Designing a nanobody against a Bradyrhizobium PEP-CTERM protein

The starting design is a 112-residue nanobody, modelled against a patch of strands and loops on its target, a PEP-CTERM protein-sorting domain-containing protein from Bradyrhizobium.

Starting design: EVQLVESGGGLVQAGGSLRLSCVASGIIVELNILAWYRQPPGNERDWVATIFLDQRNYADSVKGRFTVSRDNAKNTLYLQMNSLEPEDTATYYCWDHFNDIWGQGTLVTVSS

Target: MWFKSIVVAAGLAVVAMGSTEASASQFLANGSFETGDFTGWNLTGDQGLVFVVDGSAVPYVGGGVTQGAQQGSFYVYEGPVGSEAILSQTFADTIGATLTISGWVTGDGSQPSDVRFLFNGIELGAVNPVPDQQWTQYVFTAIATGNDTFSVAFQNDNSFNGLDNFSVSNISAVPESGTWALMLLGFAGLGALRYYRNRTSVV

Structure prediction before any mutation:
């Protein structure tokens, strides 16, 4: 809720200002699949129905909205049947650092389906079943152990899921939300100015 | 009305090459997810390769030796098999994901 956690949003604006330098703290290669393939990733398991597609050629209808890729031009269009496929990367990092792990998922509500986020084989969280939704960001944290593996495991027996824009960084991320950002800026601006100048309690 | 008809199987010596064809009717191969599977004698059906738009996926056992392709004008899927090994002996099937339709298969025998 309703903490001064909106200060975190202001901090992320500062982080966004250094976004080109944030690439030095990004541990995943090809996290948005803009190479048009799985370069940088290890793909294992039931991989026959796992694709990197051009979102303009293969749009995805999720949450009733026709969508391209979440970021850039390409996204993962996947639907392993009966067992999961797994995309993974292993990377060096600084022991003890807090890592922010995120990825975007879209789905049409088909079941059985799941997308699981893993760190060193340990499930951080799961989208199970994958709902009928527009591109939705999932965010997790983990503690770096020096040489770590991020994995995403997934399946959809009766349709496909969309996946895009995976990130593992040591920079805190706030889910991008135009509504959330506008609401926080509006309340923060009006409330803070009135509160400080007038010394009256804000109701 | 959807049909897939494989052809091109036969007997080939180890190290040889063979090209399989799968002629489709009732679908447009360019717009579909199509795959090759194989069933070795006495074993279950194994995935070999998939093609969708510009994406081509291969099983690890055939990567670098087999190539999946299509000819949109002929509505035909192909599997080029190079450097064949006795372990590649199987009945090869093409599969249409969207309709869940299989061809009748074509037998490939690789002799040592």
């Amino acid at each position: 809720m309703w903490f001064k956690s909106i200060v975190v949003a202001a901090g992320l604006a500062v982080v966004a200002m250094g976004s080109t330098e944030a690439s030095a703290s990004q541990f995943l290669a090809n996290g948005s699949f803009e190479t048009g393939d799985f370069t940088g990733w290890n793909l294992t398991g039931d991989q026959g129905l796992v694709f990197v597609v051009d979102g303009s050629a293969v749009p995805y209808v999720g949450g009733g909205v026709t969508q391209g890729a979440q970021q850039g031009s390409f996204y993962v269009y996947e639907g392993p049947v009966g067992s999961e496929a797994i995309l993974s990367q292993t990377f060096a990092d600084t022991i003890g650092a807090t890592l922010t792990i995120s990825g975007w998922v879209t789905g049409d509500g088909s079941q059985p389906s799941d997308v699981r986020f893993l760190f060193n084989g340990i499930e951080l969280g799961a989208v199970n079943p994958v709902p009928d939704q527009q591109w939705t960001q999932y965010v997790f944290t983990a503690i770096a152990t020096g040489n770590d593996t991020f994995s995403v495991a997934f399946q959809n027996d009766n349709s496909f899921n969309g996946l895009d824009n995976f990130s593992v960084s040591n920079i805190s991320a706030v889910p991008e939300s135009g509504t959330w950002a506008l609401m926080l800026l509006g309340f923060a601006g009006l409330g803070a100015l009135r509160y400080y100048r007038n010394r009256t309690s804000v109701v | 009305e959807v049909q897939l008809v494989e052809s091109g199987g036969g007997l080939v010596q180890a190290g040889g090459s063979l090209r399989l064809s799968c002629v489709a009717s009732g679908i447009i191969v360019e717009l579909n997810i199509l795959a090759w599977y194989r069933q070795p004698p006495g074993n279950e059906r194994d995935w070999v390769a998939t093609i969708f738009l510009d994406q081509r996926n291969y099983a690890d056992s055939v990567k670098g030796r087999f190539t999946v392709s299509r000819d949109n004008a002929k509505n035909t899927l192909y599997l080029q098999m190079n450097s064949l090994e006795p372990e590649d002996t199987a009945t090869y099937y093409c599969w249409d994901h969207f309709n869940d339709i299989w061809g009748q298969g074509t037998l490939v025998t690789v002799s040592s």

Residues are numbered sequentially along each chain, without an antibody numbering scheme. The binder's CDR2 loop supplies much of the interface. Its F52 lies against target F51, V53, V58 and Y77, while its T50, Q55 and N57 form hydrogen bonds to the target backbone between Q47 and V52. Binder I33 in CDR1 bridges target F51 and F160, binder H97 in CDR3 meets F160 too, and framework W47 rests on target Q47 and G48.

All structures and outcomes here come from comparing computer-predicted complexes, and none is measured. Each candidate is made from, and compared with, the working design, meaning the best one so far.

1. What happens with F52->H, which replaces the binder ring lying against target F51, V53, V58 and Y77? Predicted affinity decreases sharply, and the starting design stays. The candidate cannot be placed reliably, so its contacts are unknown. Histidine is smaller and more polar than phenylalanine, and probably covers this hydrophobic patch poorly.

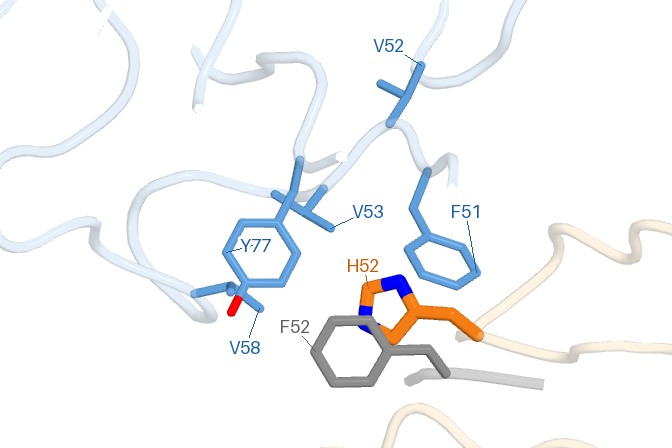
F52->H beside target F51, V53, V58 and Y77, with the old side chain in gray, the new one in orange and target residues in blue. Dashes in these pictures mark polar contacts in a single prediction; some don't hold up in repeat predictions, and the text doesn't count them.

2. How does F52->Y + L53->G fare, changing the same ring along with a CDR2 neighbor that only grazes target V58? The pair is predicted to impair binding and is dropped. No dependable binding geometry emerges. Tyrosine brings a hydroxyl to a nonpolar contact and glycine makes the loop more flexible, so either could be responsible.

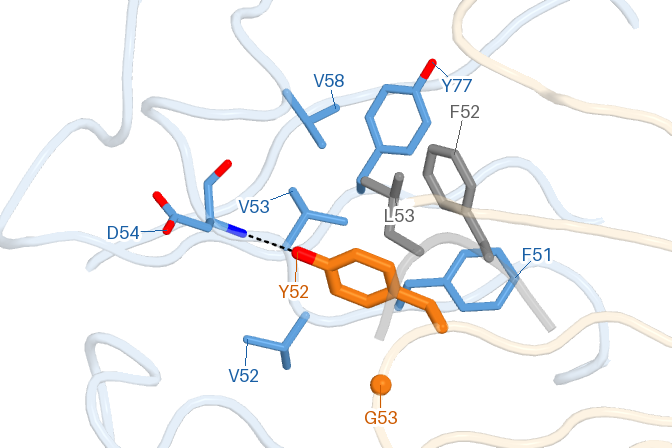
F52->Y + L53->G near target F51, V53, V58 and Y77.

3. What does L53->Y do on its own, given the binder leucine's marginal contact with target V58? Predicted affinity is about the same, so L53 stays. The tyrosine makes fuller contact with V58, but this position seems to lie at the rim of the interface, where extra contact counts for little.

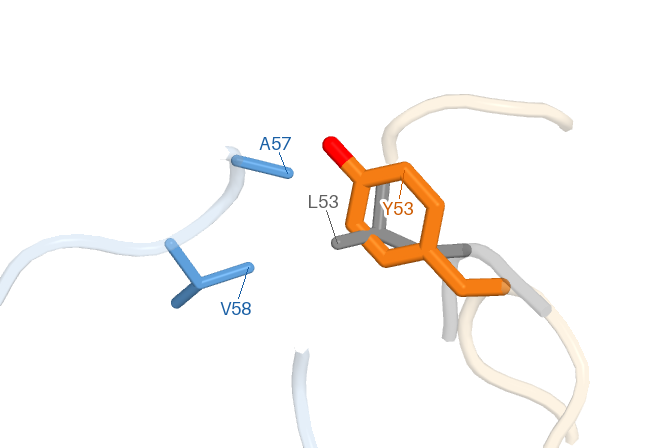
L53->Y next to target A57 and V58.

4. In CDR3, H97 leans on target F160, so what follows from H97->F? The candidate is predicted to bind about as well as the working design and is not adopted. The new ring keeps target F160 and also reaches L49 and S159. These added contacts do not explain the unchanged outcome.

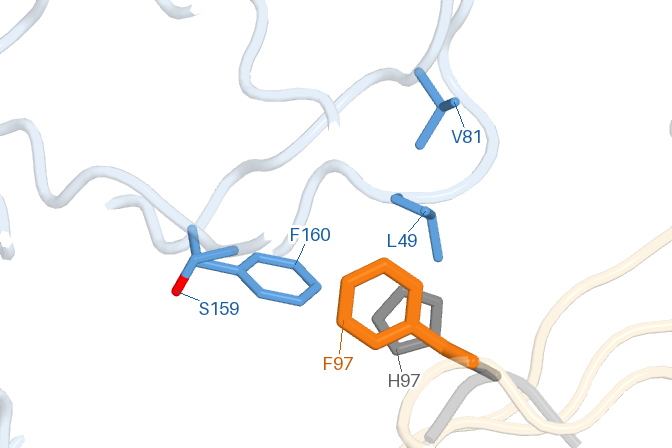
H97->F among target L49, V81, S159 and F160.

5. What is the effect of I33->P, at the CDR1 position that spans target F51 and F160? Predicted binding is essentially unchanged, and I33 remains. Proline touches both target rings, while binder T50 gains a close contact with target G48 and binder F98 with target F160. A compact nonpolar residue can apparently do isoleucine's job here.

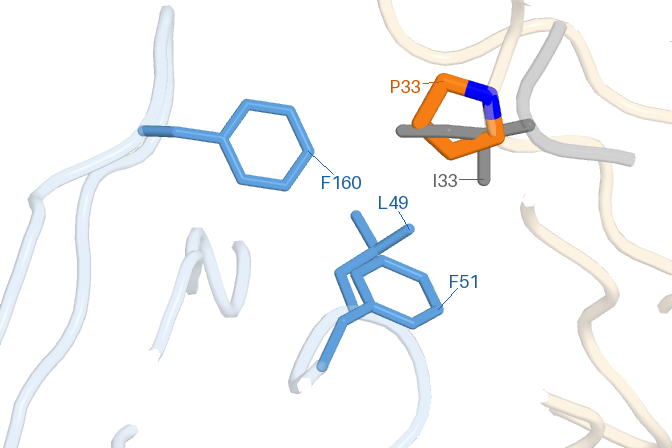
I33->P with target L49, F51 and F160.

6. How does F52->V compare, putting a small hydrophobic side chain where the binder ring meets target F51, V53, V58 and Y77? It is predicted to bind far worse and is discarded. Its position on the target is uncertain. Hydrophobic character alone seems insufficient, as valine is probably too short to span the patch.

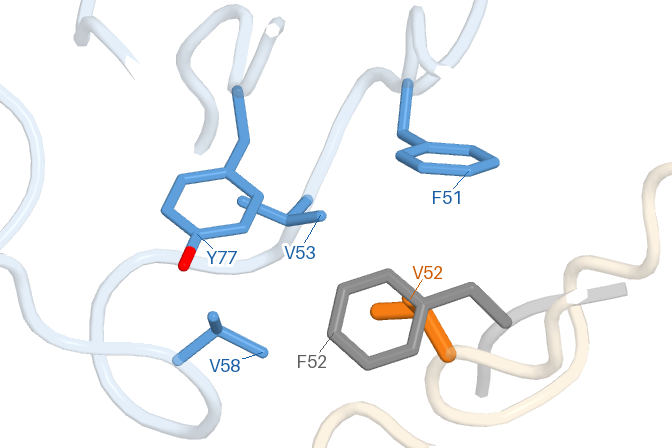
F52->V facing target F51, V53, V58 and Y77.

7. What comes of F52->N + Y58->I, replacing the binder ring on that patch and a CDR2 tyrosine that brushes target Q47? Predicted affinity decreases greatly, and neither mutation is kept. The complex is too uncertain for contacts to be read. A small polar amide at position 52 is a plausible cause, though the share due to position 58 is unknown.

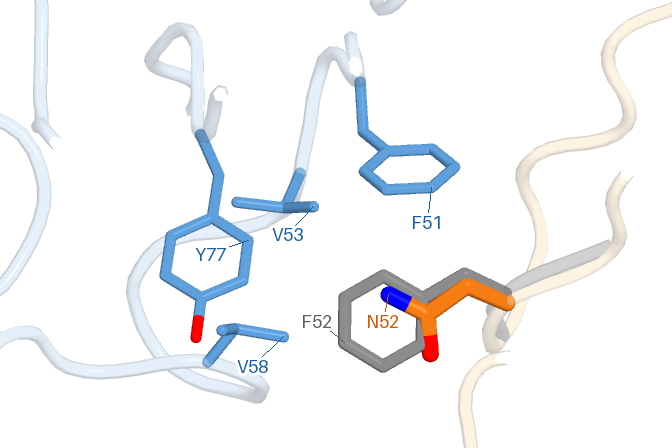
F52->N, overlaid on the earlier design's pose, with target F51, V53, V58 and Y77.

8. With binder F52 still on the hydrophobic patch and Y58 just reaching target Q47, what does F52->D + Y58->P do? It is predicted to impair binding severely, so the working design stands. No reliable placement is found. Burying aspartate's charge would be costly and proline could distort the backbone at the end of CDR2, but their effects cannot be separated.

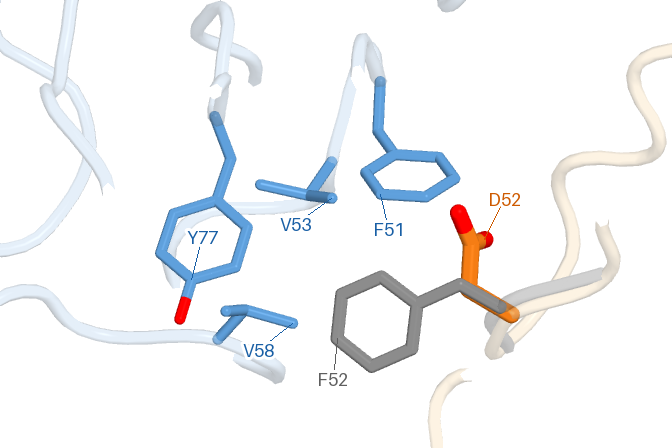
F52->D, superimposed on the earlier design's pose, near target F51, V53, V58 and Y77.

9. What if F52->Y comes alone, adding just a hydroxyl to the ring that contacts target F51, V53, V58 and Y77? Predicted affinity decreases, and F52 stays. Tyrosine retains target F51, V53 and Y77 but loses V58, while binder T50 gains contact with target G48. The hydroxyl may shift the ring or be awkward to bury. This mutation could therefore account for the loss in candidate 2 without help from the glycine.

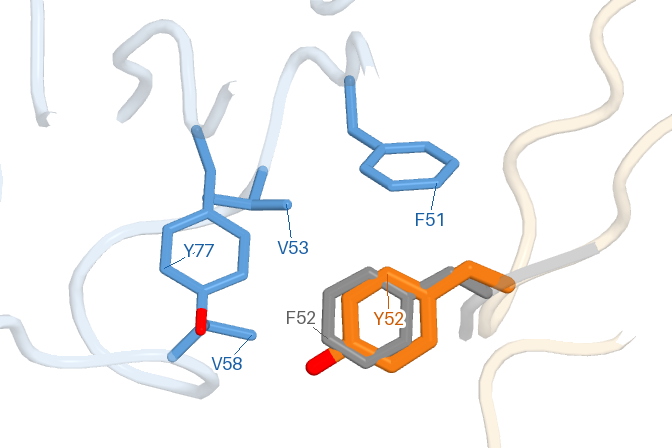
F52->Y beside target F51, V53, V58 and Y77.

10. What results from I28->P + T50->I, when I28 in CDR1 has no lasting target contact and T50 in CDR2 touches target F51 and hydrogen-bonds to the G48 backbone? Predicted affinity increases, and this candidate becomes the working design. Binder I50 lies against target G48, L49 and F51, while P28 still makes no lasting contact. The threonine's hydrogen bond is gone, as is the one from binder N57 to target Q47. Better nonpolar packing at position 50 probably outweighs those losses, although proline may contribute by shaping CDR1.

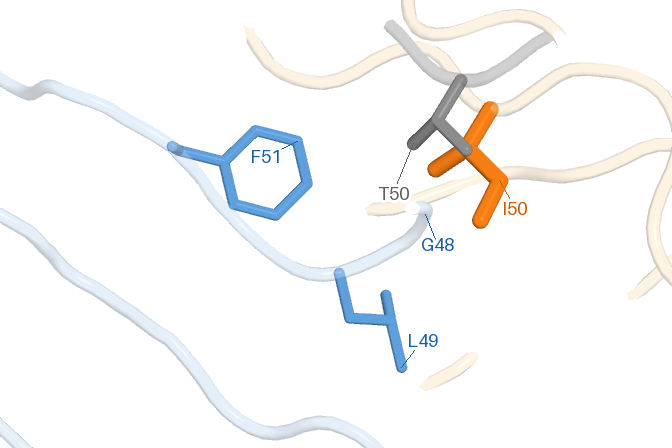
T50->I with target G48, L49 and F51.

11. How does the new working design respond to I33->F + F98->W, enlarging the residue between target F51 and F160 and a CDR3 residue that skims target Y77? The candidate is predicted to bind much worse and is set aside. It has no trustworthy placement. Crowding at position 33 is one likely reason, but the bulky tryptophan could also interfere.

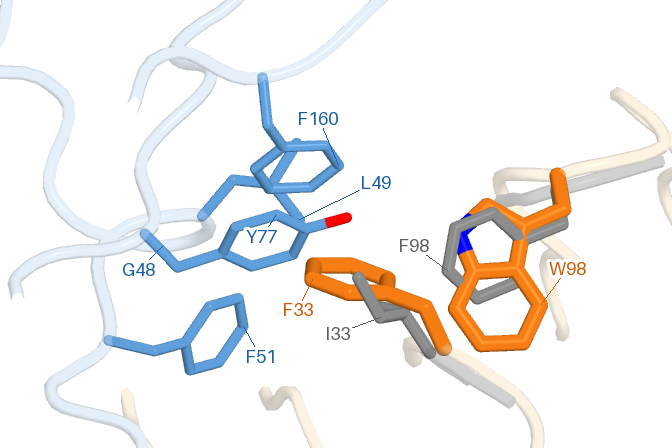
I33->F + F98->W, overlaid on the earlier design's pose, with target L49, F51, Y77 and F160.

12. What about I33->A + I50->T, which shortens the side chain touching target F51 and F160 and restores threonine where isoleucine meets target G48, L49 and F51? Predicted affinity decreases steeply, so both isoleucines stay. Binder A33 only grazes target L49 and F51 and no longer reaches F160. Binder T50 touches target G48 and F51 but not L49. Hydrogen bonds return from binder T50 and N57 to the backbone of target G48 and Q47, and binder H97 and F98 pick up target L49 and F160, respectively. These gains apparently cannot replace the central hydrophobic packing, though neither mutation can be blamed alone.

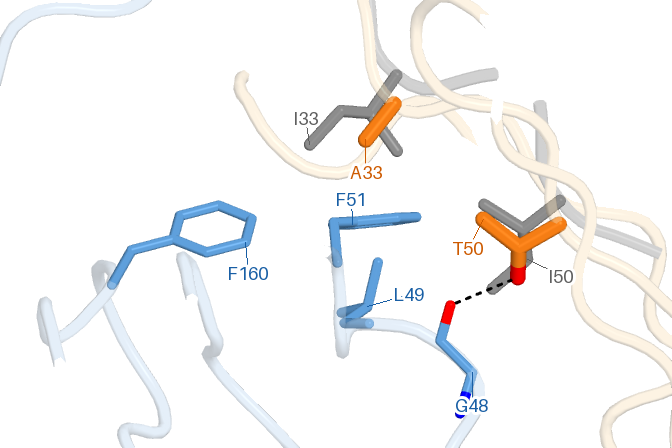
I33->A + I50->T among target G48, L49, F51 and F160.

13. What does I50->F do to the binder's fit against target G48, L49 and F51? The mutation is predicted to impair binding heavily and is rejected. The resulting complex is too uncertain to describe. Position 50 sits close to the target backbone at G48, where there is probably too little room for an aromatic ring.

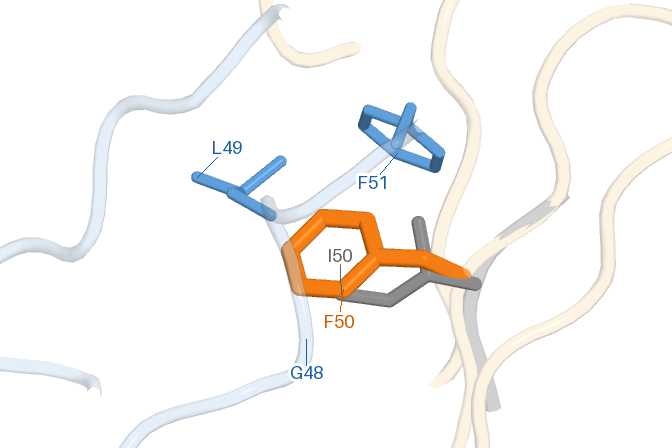
I50->F next to target G48, L49 and F51.

14. How does F52->D + Q55->Y turn out, altering both the ring on the hydrophobic patch and the CDR2 glutamine that touches target F51 and hydrogen-bonds to the V52 backbone? This candidate is predicted to bind far worse and is not carried forward. It finds no convincing position on the target. Aspartate is a poor match for a nonpolar surface, and tyrosine may forfeit the glutamine's hydrogen bond, so both could contribute.

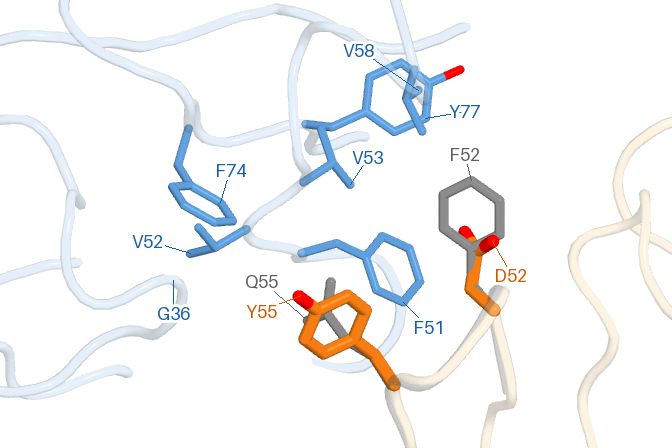
F52->D + Q55->Y, laid over the earlier design's pose, with target F51, V52, V53, V58 and Y77.

15. What happens when I33->R changes only the binder residue bridging target F51 and F160? There is a large decrease in predicted affinity, and I33 is retained. No new contacts can be assigned with confidence. Since isoleucine and proline are both accepted here, the site seems to need a compact nonpolar residue, and arginine is long and charged.

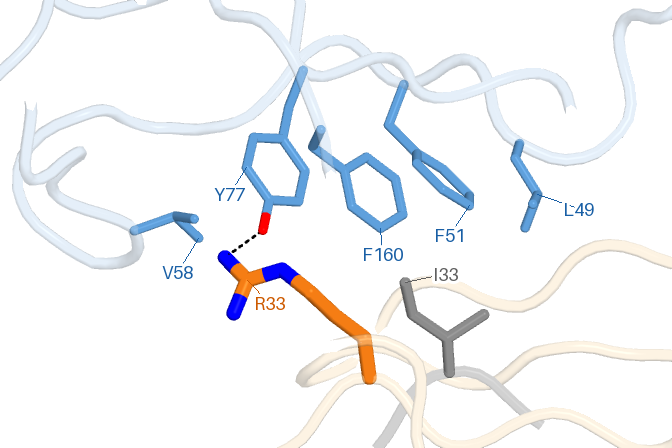
I33->R near target L49, F51, Y77 and F160.

16. What is the effect of I50->L, exchanging the binder side chain on target G48, L49 and F51 for its isomer? The candidate is predicted to bind much worse, so I50 stays. Its placement is unreliable, but with size and hydrophobicity nearly unchanged, shape is the likely reason. Isoleucine and threonine both branch at the beta carbon, next to the backbone, whereas leucine and phenylalanine carry their bulk farther out.

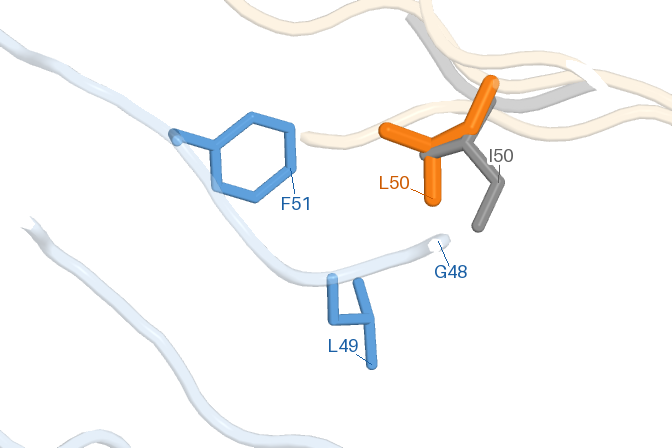
I50->L beside target G48, L49 and F51.

17. How does H97->R fare at the CDR3 position that rests against target F160? It is predicted to improve binding and joins the working design. Arginine contacts target L49 and F160 and forms hydrogen bonds to the backbone of target N156 and S159, while binder F98 gains contact with F160. Phenylalanine at position 97 adds contacts without a predicted benefit in the starting design, which suggests that the gain comes from arginine's ability to reach the loop backbone and donate hydrogen bonds.

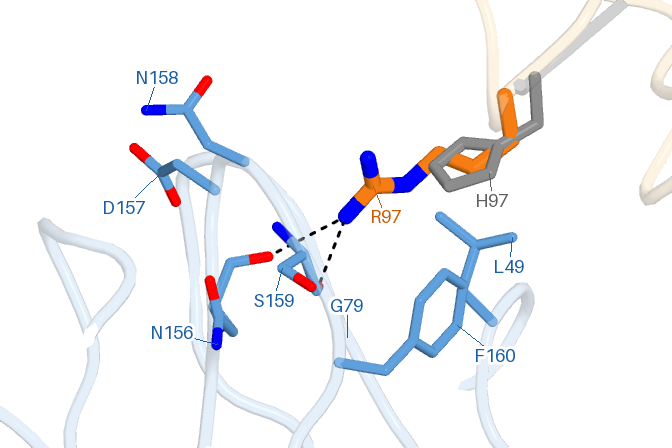
H97->R with target L49, N156, S159 and F160.

18. What does F52->R do, now that the binder ring sits against target F51, V58 and Y77? Predicted affinity decreases, and the working design keeps F52. Arginine touches target F51 and V53 but misses V58 and Y77. Its long hydrocarbon stem probably replaces part of the ring's contact without covering the same breadth of surface.

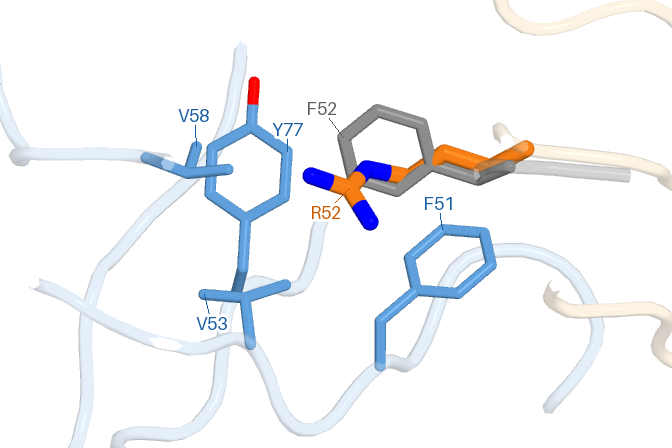
F52->R facing target F51, V53, V58 and Y77.

The best design overall is candidate 17, which carries I28->P + T50->I + H97->R. It is predicted to bind far better than the starting design, and its interface is modelled with confidence.

Final design: EVQLVESGGGLVQAGGSLRLSCVASGIPVELNILAWYRQPPGNERDWVAIIFLDQRNYADSVKGRFTVSRDNAKNTLYLQMNSLEPEDTATYYCWDRFNDIWGQGTLVTVSS

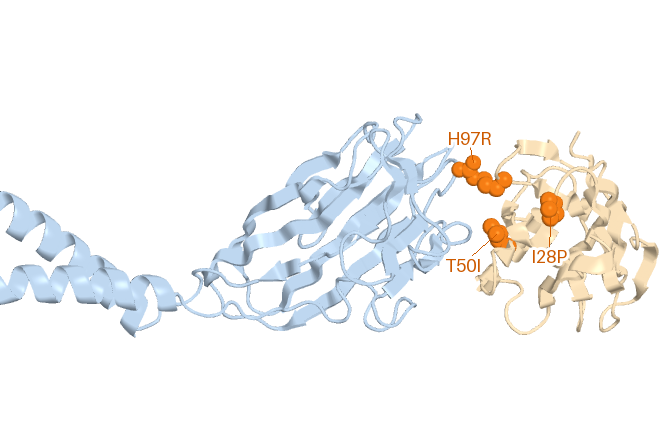
The whole final complex, with the target in pale blue, the binder in pale orange and the side chains changed by I28->P + T50->I + H97->R as orange spheres.

Against this target, the predictions favor a closely fitted hydrophobic center bordered by hydrogen bonds to the target backbone. Binder position 52 does best with phenylalanine, lying across target F51, V58 and Y77. Position 50 favors the nonpolar, beta-branched isoleucine against target G48 and L49, and position 33 suits isoleucine or proline between target F51 and F160.

Around that center, the predictions favor arginine at binder position 97, where it reaches the backbone of target N156 and S159. The final design also has backbone hydrogen bonds from binder Q55 to target V52 and from binder N57 to target G48 and V50, with further contact from binder W47, W95 and F98. None of these supporting residues is tested alone, and neither is P28.

The predictions argue against small, polar or charged replacements at position 52, including even tyrosine, against leucine or phenylalanine at 50, and against arginine at 33. Alanine and phenylalanine at 33 are also suspect, though they appear only in paired mutations. Extra aromatic contact at 53 or 97 brings no predicted gain, so the priority is to preserve the fit at 33, 50 and 52 and to offer hydrogen-bond donors where the target's backbone is within reach.